Q: What is the target, and where is the site?

A: It is a dockerin domain-containing protein from Sphingobacterium, possibly just one domain of it. The site covers a helical stretch, nearby loops and a little strand. All structures and binding outcomes here are computed from models, not measured.

Q: The target sequence is: MATQWYSFTGGNPADSNNYTAVGGTAPTCSSPTQQLCAIFTDNDVNGDADLNLIALEMVQALQSQANTTNVILKRR

The starting nanobody, numbered sequentially along its chain, is: QVQLVESGGGSAQPGGSLRLSCAVSGSLSDLSAVGWFRQAPGKQRELVARIYIIGNPTNYADSVKGRFTISRDNGWNTVYLQSNSLKPEDSAVYYCNVYTISLRTWRISNYWGQGTQVTVSS

Here is the predicted structure of the unmutated complex.
Amino acid sequence: MATQWYSFTGGNPADSNNYTAVGGTAPTCSSPTQQLCAIFTDNDVNGDADLNLIALEMVQALQSQANTTNVILKRR
Amino acid sequence: QVQLVESGGGSAQPGGSLRLSCAVSGSLSDLSAVGWFRQAPGKQRELVARIYIIGNPTNYADSVKGRFTISRDNGWNTVYLQSNSLKPEDSAVYYCNVYTISLRTWRISNYWGQGTQVTVSS
Repeated sequence: MATQWYSFTGGNPADSNNYTAVGGTAPTCSSPTQQLCAIFTDNDVNGDADLNLIALEMVQALQSQANTTNVILKRR
Repeated sequence: QVQLVESGGGSAQPGGSLRLSCAVSGSLSDLSAVGWFRQAPGKQRELVARIYIIGNPTNYADSVKGRFTISRDNGWNTVYLQSNSLKPEDSAVYYCNVYTISLRTWRISNYWGQGTQVTVSS
């Protein structure tokens, strides 16, 4: 079990099925910082992105329209 | 710094129960979640159950749903895993894990206990 990057594949960001594991290196996300691109979090019990660990940071990044340590945004 | 001590492991017959405890000490200001992992010989460590600070939701591996229950005391100083209807495949070393994330910097830290052995006879 390890923390890794997950790319957001679109759809409902609260649905862990909309994330794909991409490993230890953050994916490339185009500027400007406007919508969700990728998150850095643990696997949940199903091997999907654990959204409960990262939700507060996701809200902060989206509210600020700026990347944080574990949340990367992309252009619309 | 967080320190973790597991207890409550031991031997059980199939269908029996064990209650695992994790004593949590140190700074809990950045606590995000507490979980139980297990590792059997020759296998990777797997997440069994996790309880989260925000709203206190719980998640369980499919292999233990309906049989195991994670819970905590009011202060998060002890987290429990009530393990019922035990099966030989539940035999493993069980580890308590504390996951912290700084609300200032978003720095992630993981803290682990030394583990407690659970053995269910075949």

What does the nanobody's R50M/Y99H mutant do?

A: R50 in CDR2 forms salt bridges with the target's D42 and D50, while Y99 in CDR3 rests against target D42 and L53. The mutant comes out far behind in the prediction, with no reliable pose. Losing a positive charge beside two aspartates is a likely cause, though either edit could contribute.

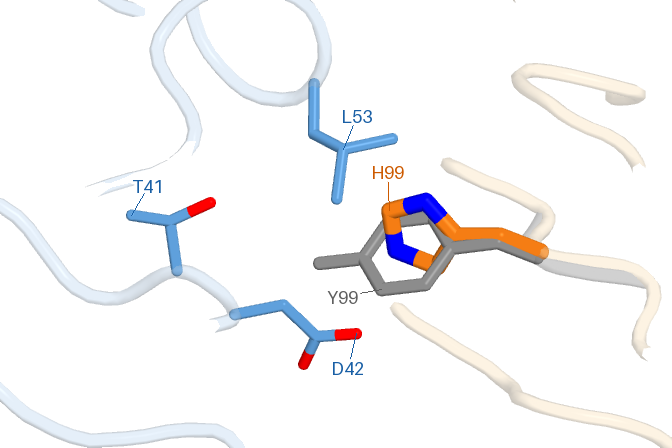
Y99H overlaid on the parent's pose near target T41, D42 and L53, with the old side chain gray, the new one orange and target residues blue. Each close-up shows one of several predicted models, with close polar atoms joined by dashes; the text follows the consensus of the predictions, so the two can differ.

Q: What about N59L/W106Y?

A: N59 in CDR2 lies against target V45. W106 in CDR3 covers target L56, E57, Q60 and T68, and makes a backbone hydrogen bond to N70. In the prediction, this pair lands well behind. L59 only grazes target D44 and V45, and Y106 keeps the bond but loses L56 and Q60. The smaller ring probably covers too little, although the lost V45 packing may also count.

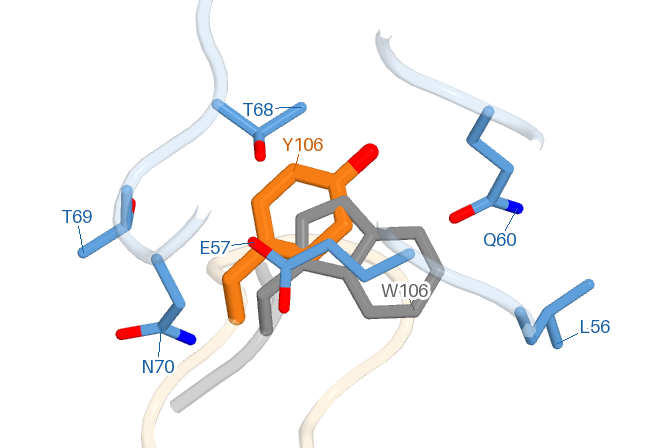
W106Y with target L56, E57, Q60, T68 and N70.

Q: And A33E/I101Y?

A: A33 in CDR1 brushes target L53, and I101 in CDR3 brushes target E57 and N70. The prediction puts the mutant far behind, without a dependable pose. Added bulk, or a new negative charge near an acidic surface, may be responsible.

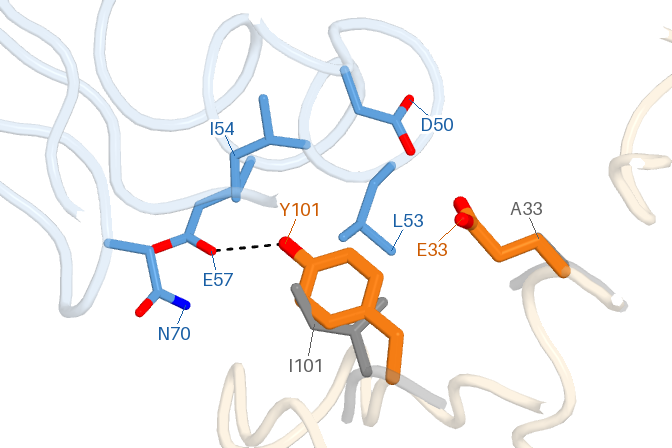
A33E/I101Y near target D50, L53, E57 and N70.

Q: How does W106Y/I108F fare?

A: W106 has its broad contact with the target helix, while I108, also in CDR3, just reaches target T3, F40 and N70. This mutant comes out a long way behind, and no convincing pose is predicted. Two setbacks sharing W106Y suggest that tryptophan matters, though neither isolates it.

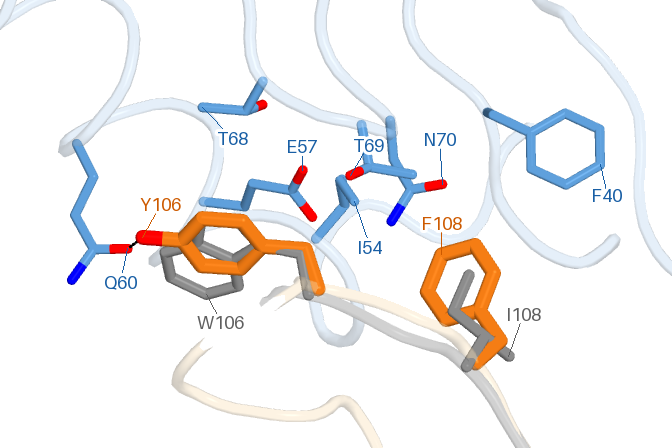
W106Y/I108F near target F40, E57, Q60, T68 and N70.

Q: What happens with P57I/T105N?

A: P57 in CDR2 skims target N52, and T105 in CDR3 has a backbone hydrogen bond to target T69. The mutant comes out ahead in the prediction and becomes the parent sequence. I57 and N105 make the same contacts as before, so those leave the gain unexplained.

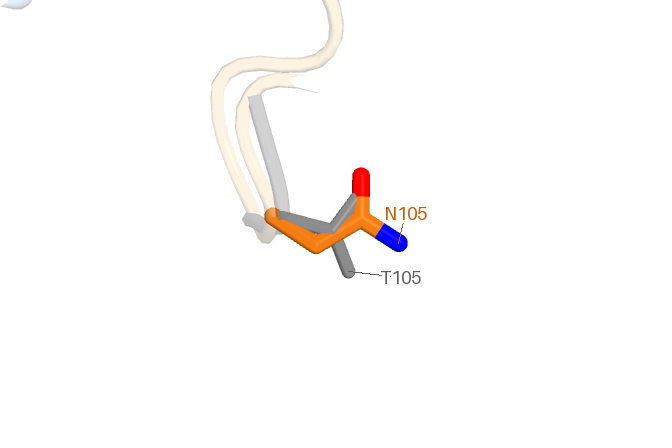
T105N, with no target residue close enough to draw.

Q: And Y52T/I54V?

A: Both sit in CDR2. Y52 hydrogen-bonds to target D50 and lies against D50, N52 and L53, while I54 leans on target L56. The pair falls far behind in the prediction, with no trustworthy pose. Shrinking both side chains plausibly leaves the helix poorly covered.

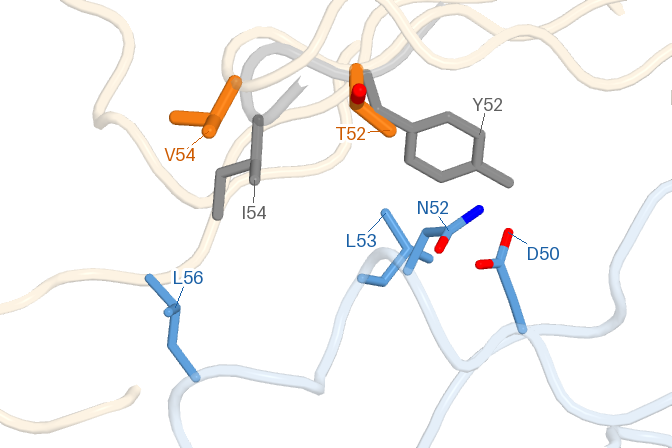
Y52T/I54V overlaid on the parent's pose near target D50, N52, L53 and L56.

Q: What does R50P/L103I do?

A: Alongside its two salt bridges, R50 now presses on target L53. L103 in CDR3 grazes target L56. Far behind is where the prediction places this mutant, its pose unresolved. Proline removes the charge and may distort the backbone, making it the likelier culprit.

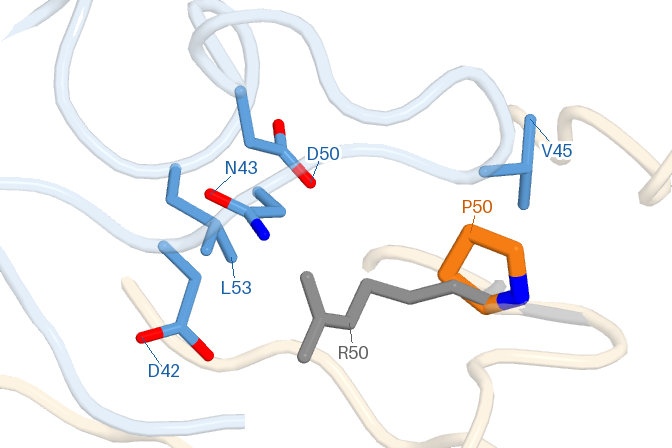
R50P overlaid on the parent's pose near target D42, V45, D50 and L53.

Q: How about R50F/Y52T?

A: Between them, R50 and Y52 engage target D42, D50, N52 and L53. The mutant comes out behind by a wide margin, and the prediction settles on no pose. Phenylalanine cannot form salt bridges, and threonine is probably too short to stand in for tyrosine.

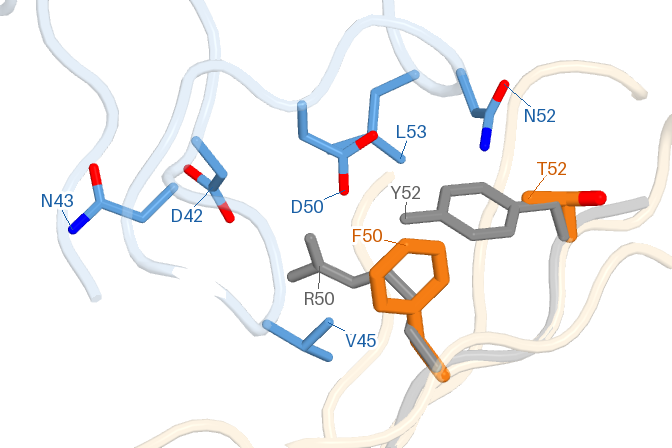
R50F/Y52T overlaid on the parent's pose near target D42, D50, N52 and L53.

Q: And S32A/I101Q?

A: S32 in CDR1 lightly touches target L53, and I101 skims target L53, E57 and N70. The prediction has this mutant ahead, so both edits enter the parent sequence. Q101 hydrogen-bonds to target E57, A32 has no lasting contact, and R50 stops pressing on L53. An amide suits a neighboring carboxylate better than a hydrocarbon does, which may explain the gain, though A32 could share the credit.

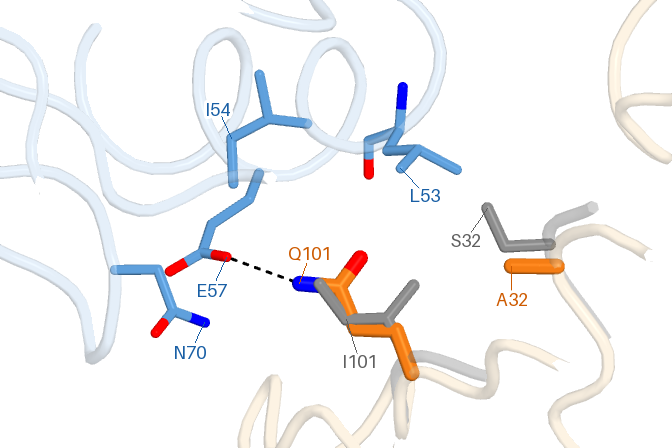
S32A/I101Q with target L53, I54, E57 and N70.

Q: What about I57P/I108P?

A: I57 brushes target N52, and I108 now rests against target N70. This combination comes out well behind in the prediction. Both prolines only graze those partners. Lost packing at 108 or constrained backbones could be the cause, and the mutant also undoes an edit carried forward earlier.

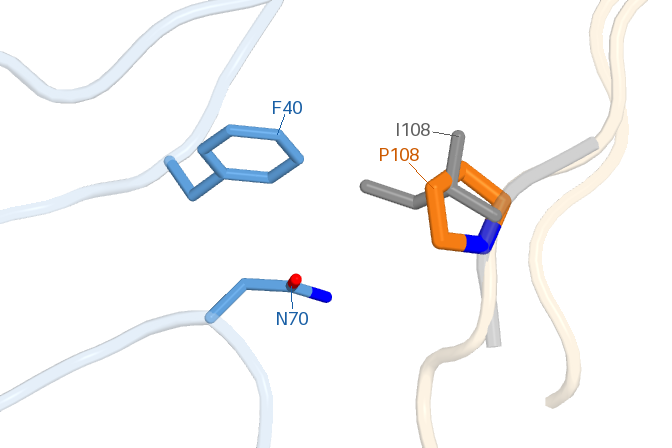
I108P beside target F40 and N70.

Q: How does I54L/Y99R do?

A: I54 lies against target L56, and Y99 against target D42 and L53. The pair comes out ahead in the prediction and is adopted as the parent sequence. Both positions keep their packing, while L54 adds a backbone hydrogen bond to target N52 and R99 a salt bridge to D42. Those gains presumably outweigh two losses: R50's bridge to target D50 and I108's packing on N70. Arginine's long chain can cover a leucine while its tip meets an aspartate, but neither edit is isolated.

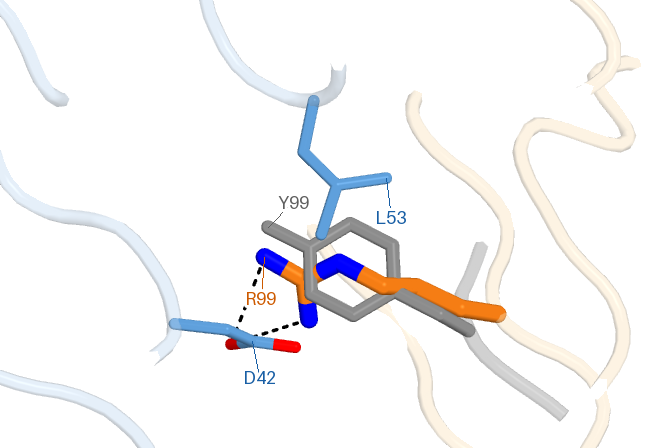
Y99R with target D42 and L53.

Q: And L54D/L103I?

A: L54 has its backbone bond to target N52 and sits against L56, which L103 also brushes. In the prediction, the mutant comes out behind. D54 loses the bond and hardly reaches L56, and I103 has no persistent contact, although R50 regains target D50. A short, charged side chain is probably a poor partner for leucine.

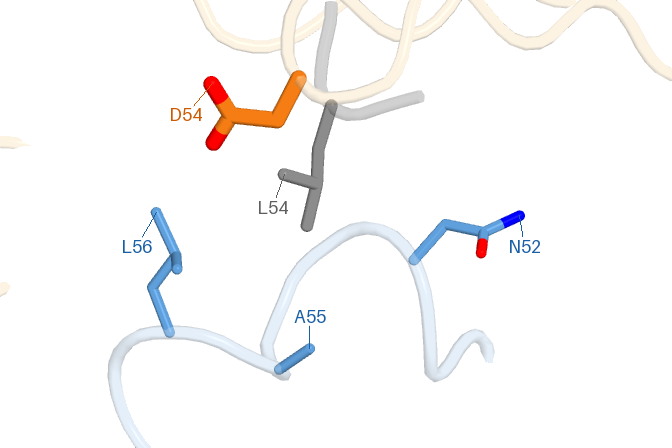
L54D near target N52, A55 and L56.

Q: What happens with R50H/R99N?

A: Both arginines form salt bridges with target D42, and R99 also lies against D42 and L53. The prediction leaves this mutant far behind, with no credible pose. The replacements are shorter and largely uncharged, so the aspartate likely loses both partners.

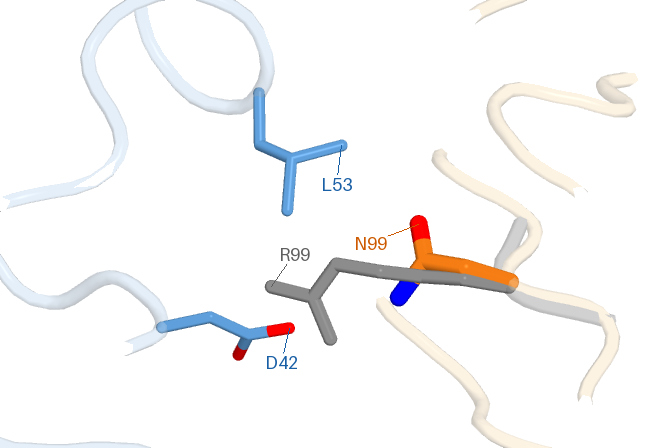
R99N overlaid on the parent's pose near target D42 and L53.

Q: What about Y52F/L54I?

A: Y52 hydrogen-bonds to target D50 and covers the start of the helix, while L54 engages target N52 and L56. The mutant comes out far behind in the prediction. Both new residues keep their packing, but both hydrogen bonds disappear, as does framework L47's contact with target D44. This suggests that packing alone is not enough here, without showing which loss matters most.

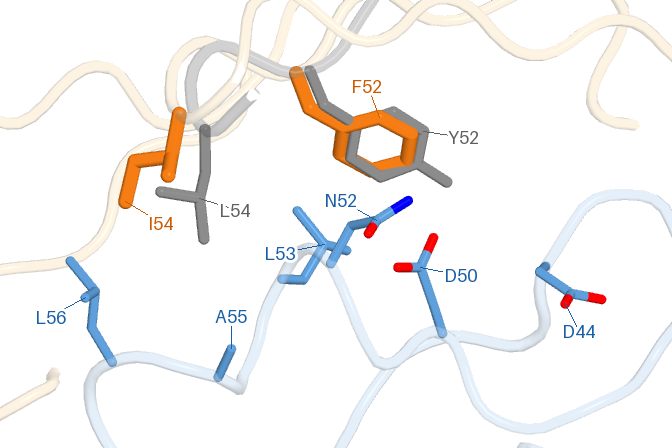
Y52F/L54I with target D50, N52, L53 and L56.

Q: And I57Q/W106R?

A: I57 skims target N52, and W106 spans target L56, E57, Q60 and T68. These edits put the mutant a long way behind in the prediction. Q57 still skims N52. R106 keeps the backbone bond to target N70, lies against E57, T68 and T69, and hydrogen-bonds to Q60, but loses L56.

Elsewhere, L54 and N105 lose their backbone bonds, while R50 bridges to target D50, L103 settles on L56 and I108 on F40. The new contacts apparently cannot make up for the lost ring and bonds, though Q57 may contribute.

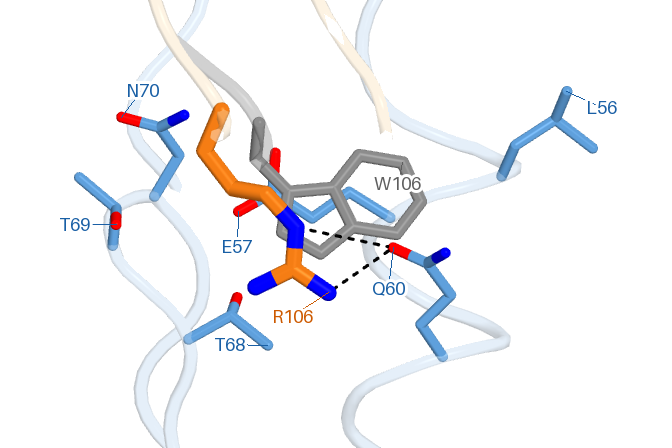
W106R with target L56, E57, Q60, T68, T69 and N70.

Q: How does Y52K/N105S fare?

A: Y52 contacts target D50, N52 and L53, and N105 has its backbone bond to target T69. The mutant comes out far behind in the prediction. It adopts a different pose, with K52 bridging to target D42 and D50 and resting on L53, and S105 making no consistent contact. Extra salt bridges seem not to compensate for disturbing the wider fit.

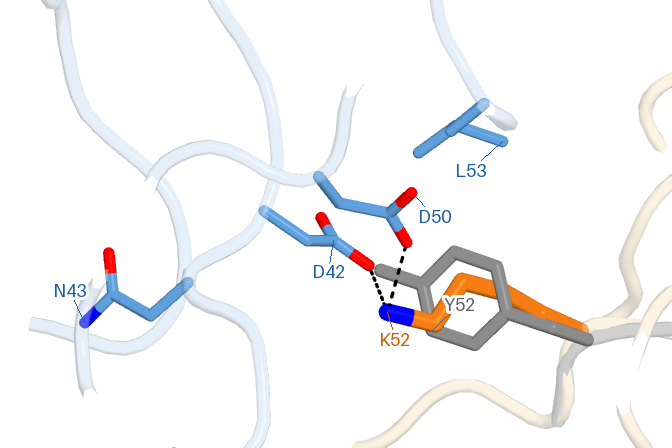
Y52K near target D42, D50 and L53, with the old binder overlaid on the new pose.

Q: Which design is best overall?

A: The parent sequence carrying S32A/I54L/P57I/Y99R/I101Q/T105N comes out far ahead of the start in the prediction, with a confidently modelled interface.

Its sequence is: QVQLVESGGGSAQPGGSLRLSCAVSGSLSDLAAVGWFRQAPGKQRELVARIYILGNITNYADSVKGRFTISRDNGWNTVYLQSNSLKPEDSAVYYCNVRTQSLRNWRISNYWGQGTQVTVSS

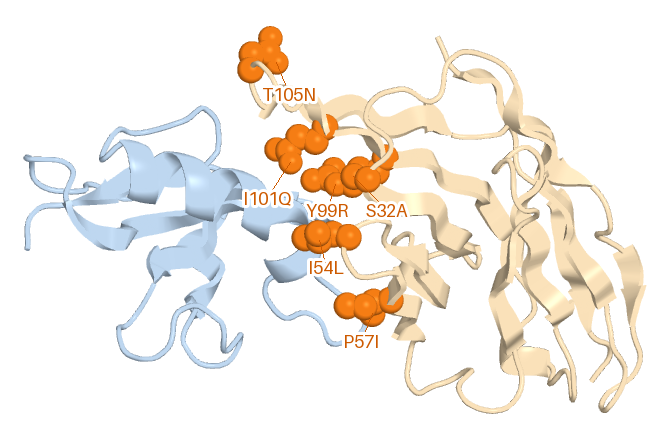
The whole final complex, with the target pale blue, the binder pale orange and side chains that differ from the start as orange spheres.

Q: What does this target want from a binder?

A: The predictions favor arginines at binder positions 50 and 99 facing target D42, tyrosine at 52 for both D50 and the helix, and leucine at 54 against L56. They also favor glutamine at 101 to hydrogen-bond with target E57, and tryptophan at 106 spanning L56, E57, Q60 and T68. Backbone bonds from binder 54, 105 and 106 reach target N52, T69 and N70, while binder L47 and N59 cover target V45.

Because every edit comes paired, individual preferences remain inferences. The predictions argue against removing the charge at 50, replacing the rings at 52 or 106, placing acids at 33 or 54, and putting prolines at the contact positions tried.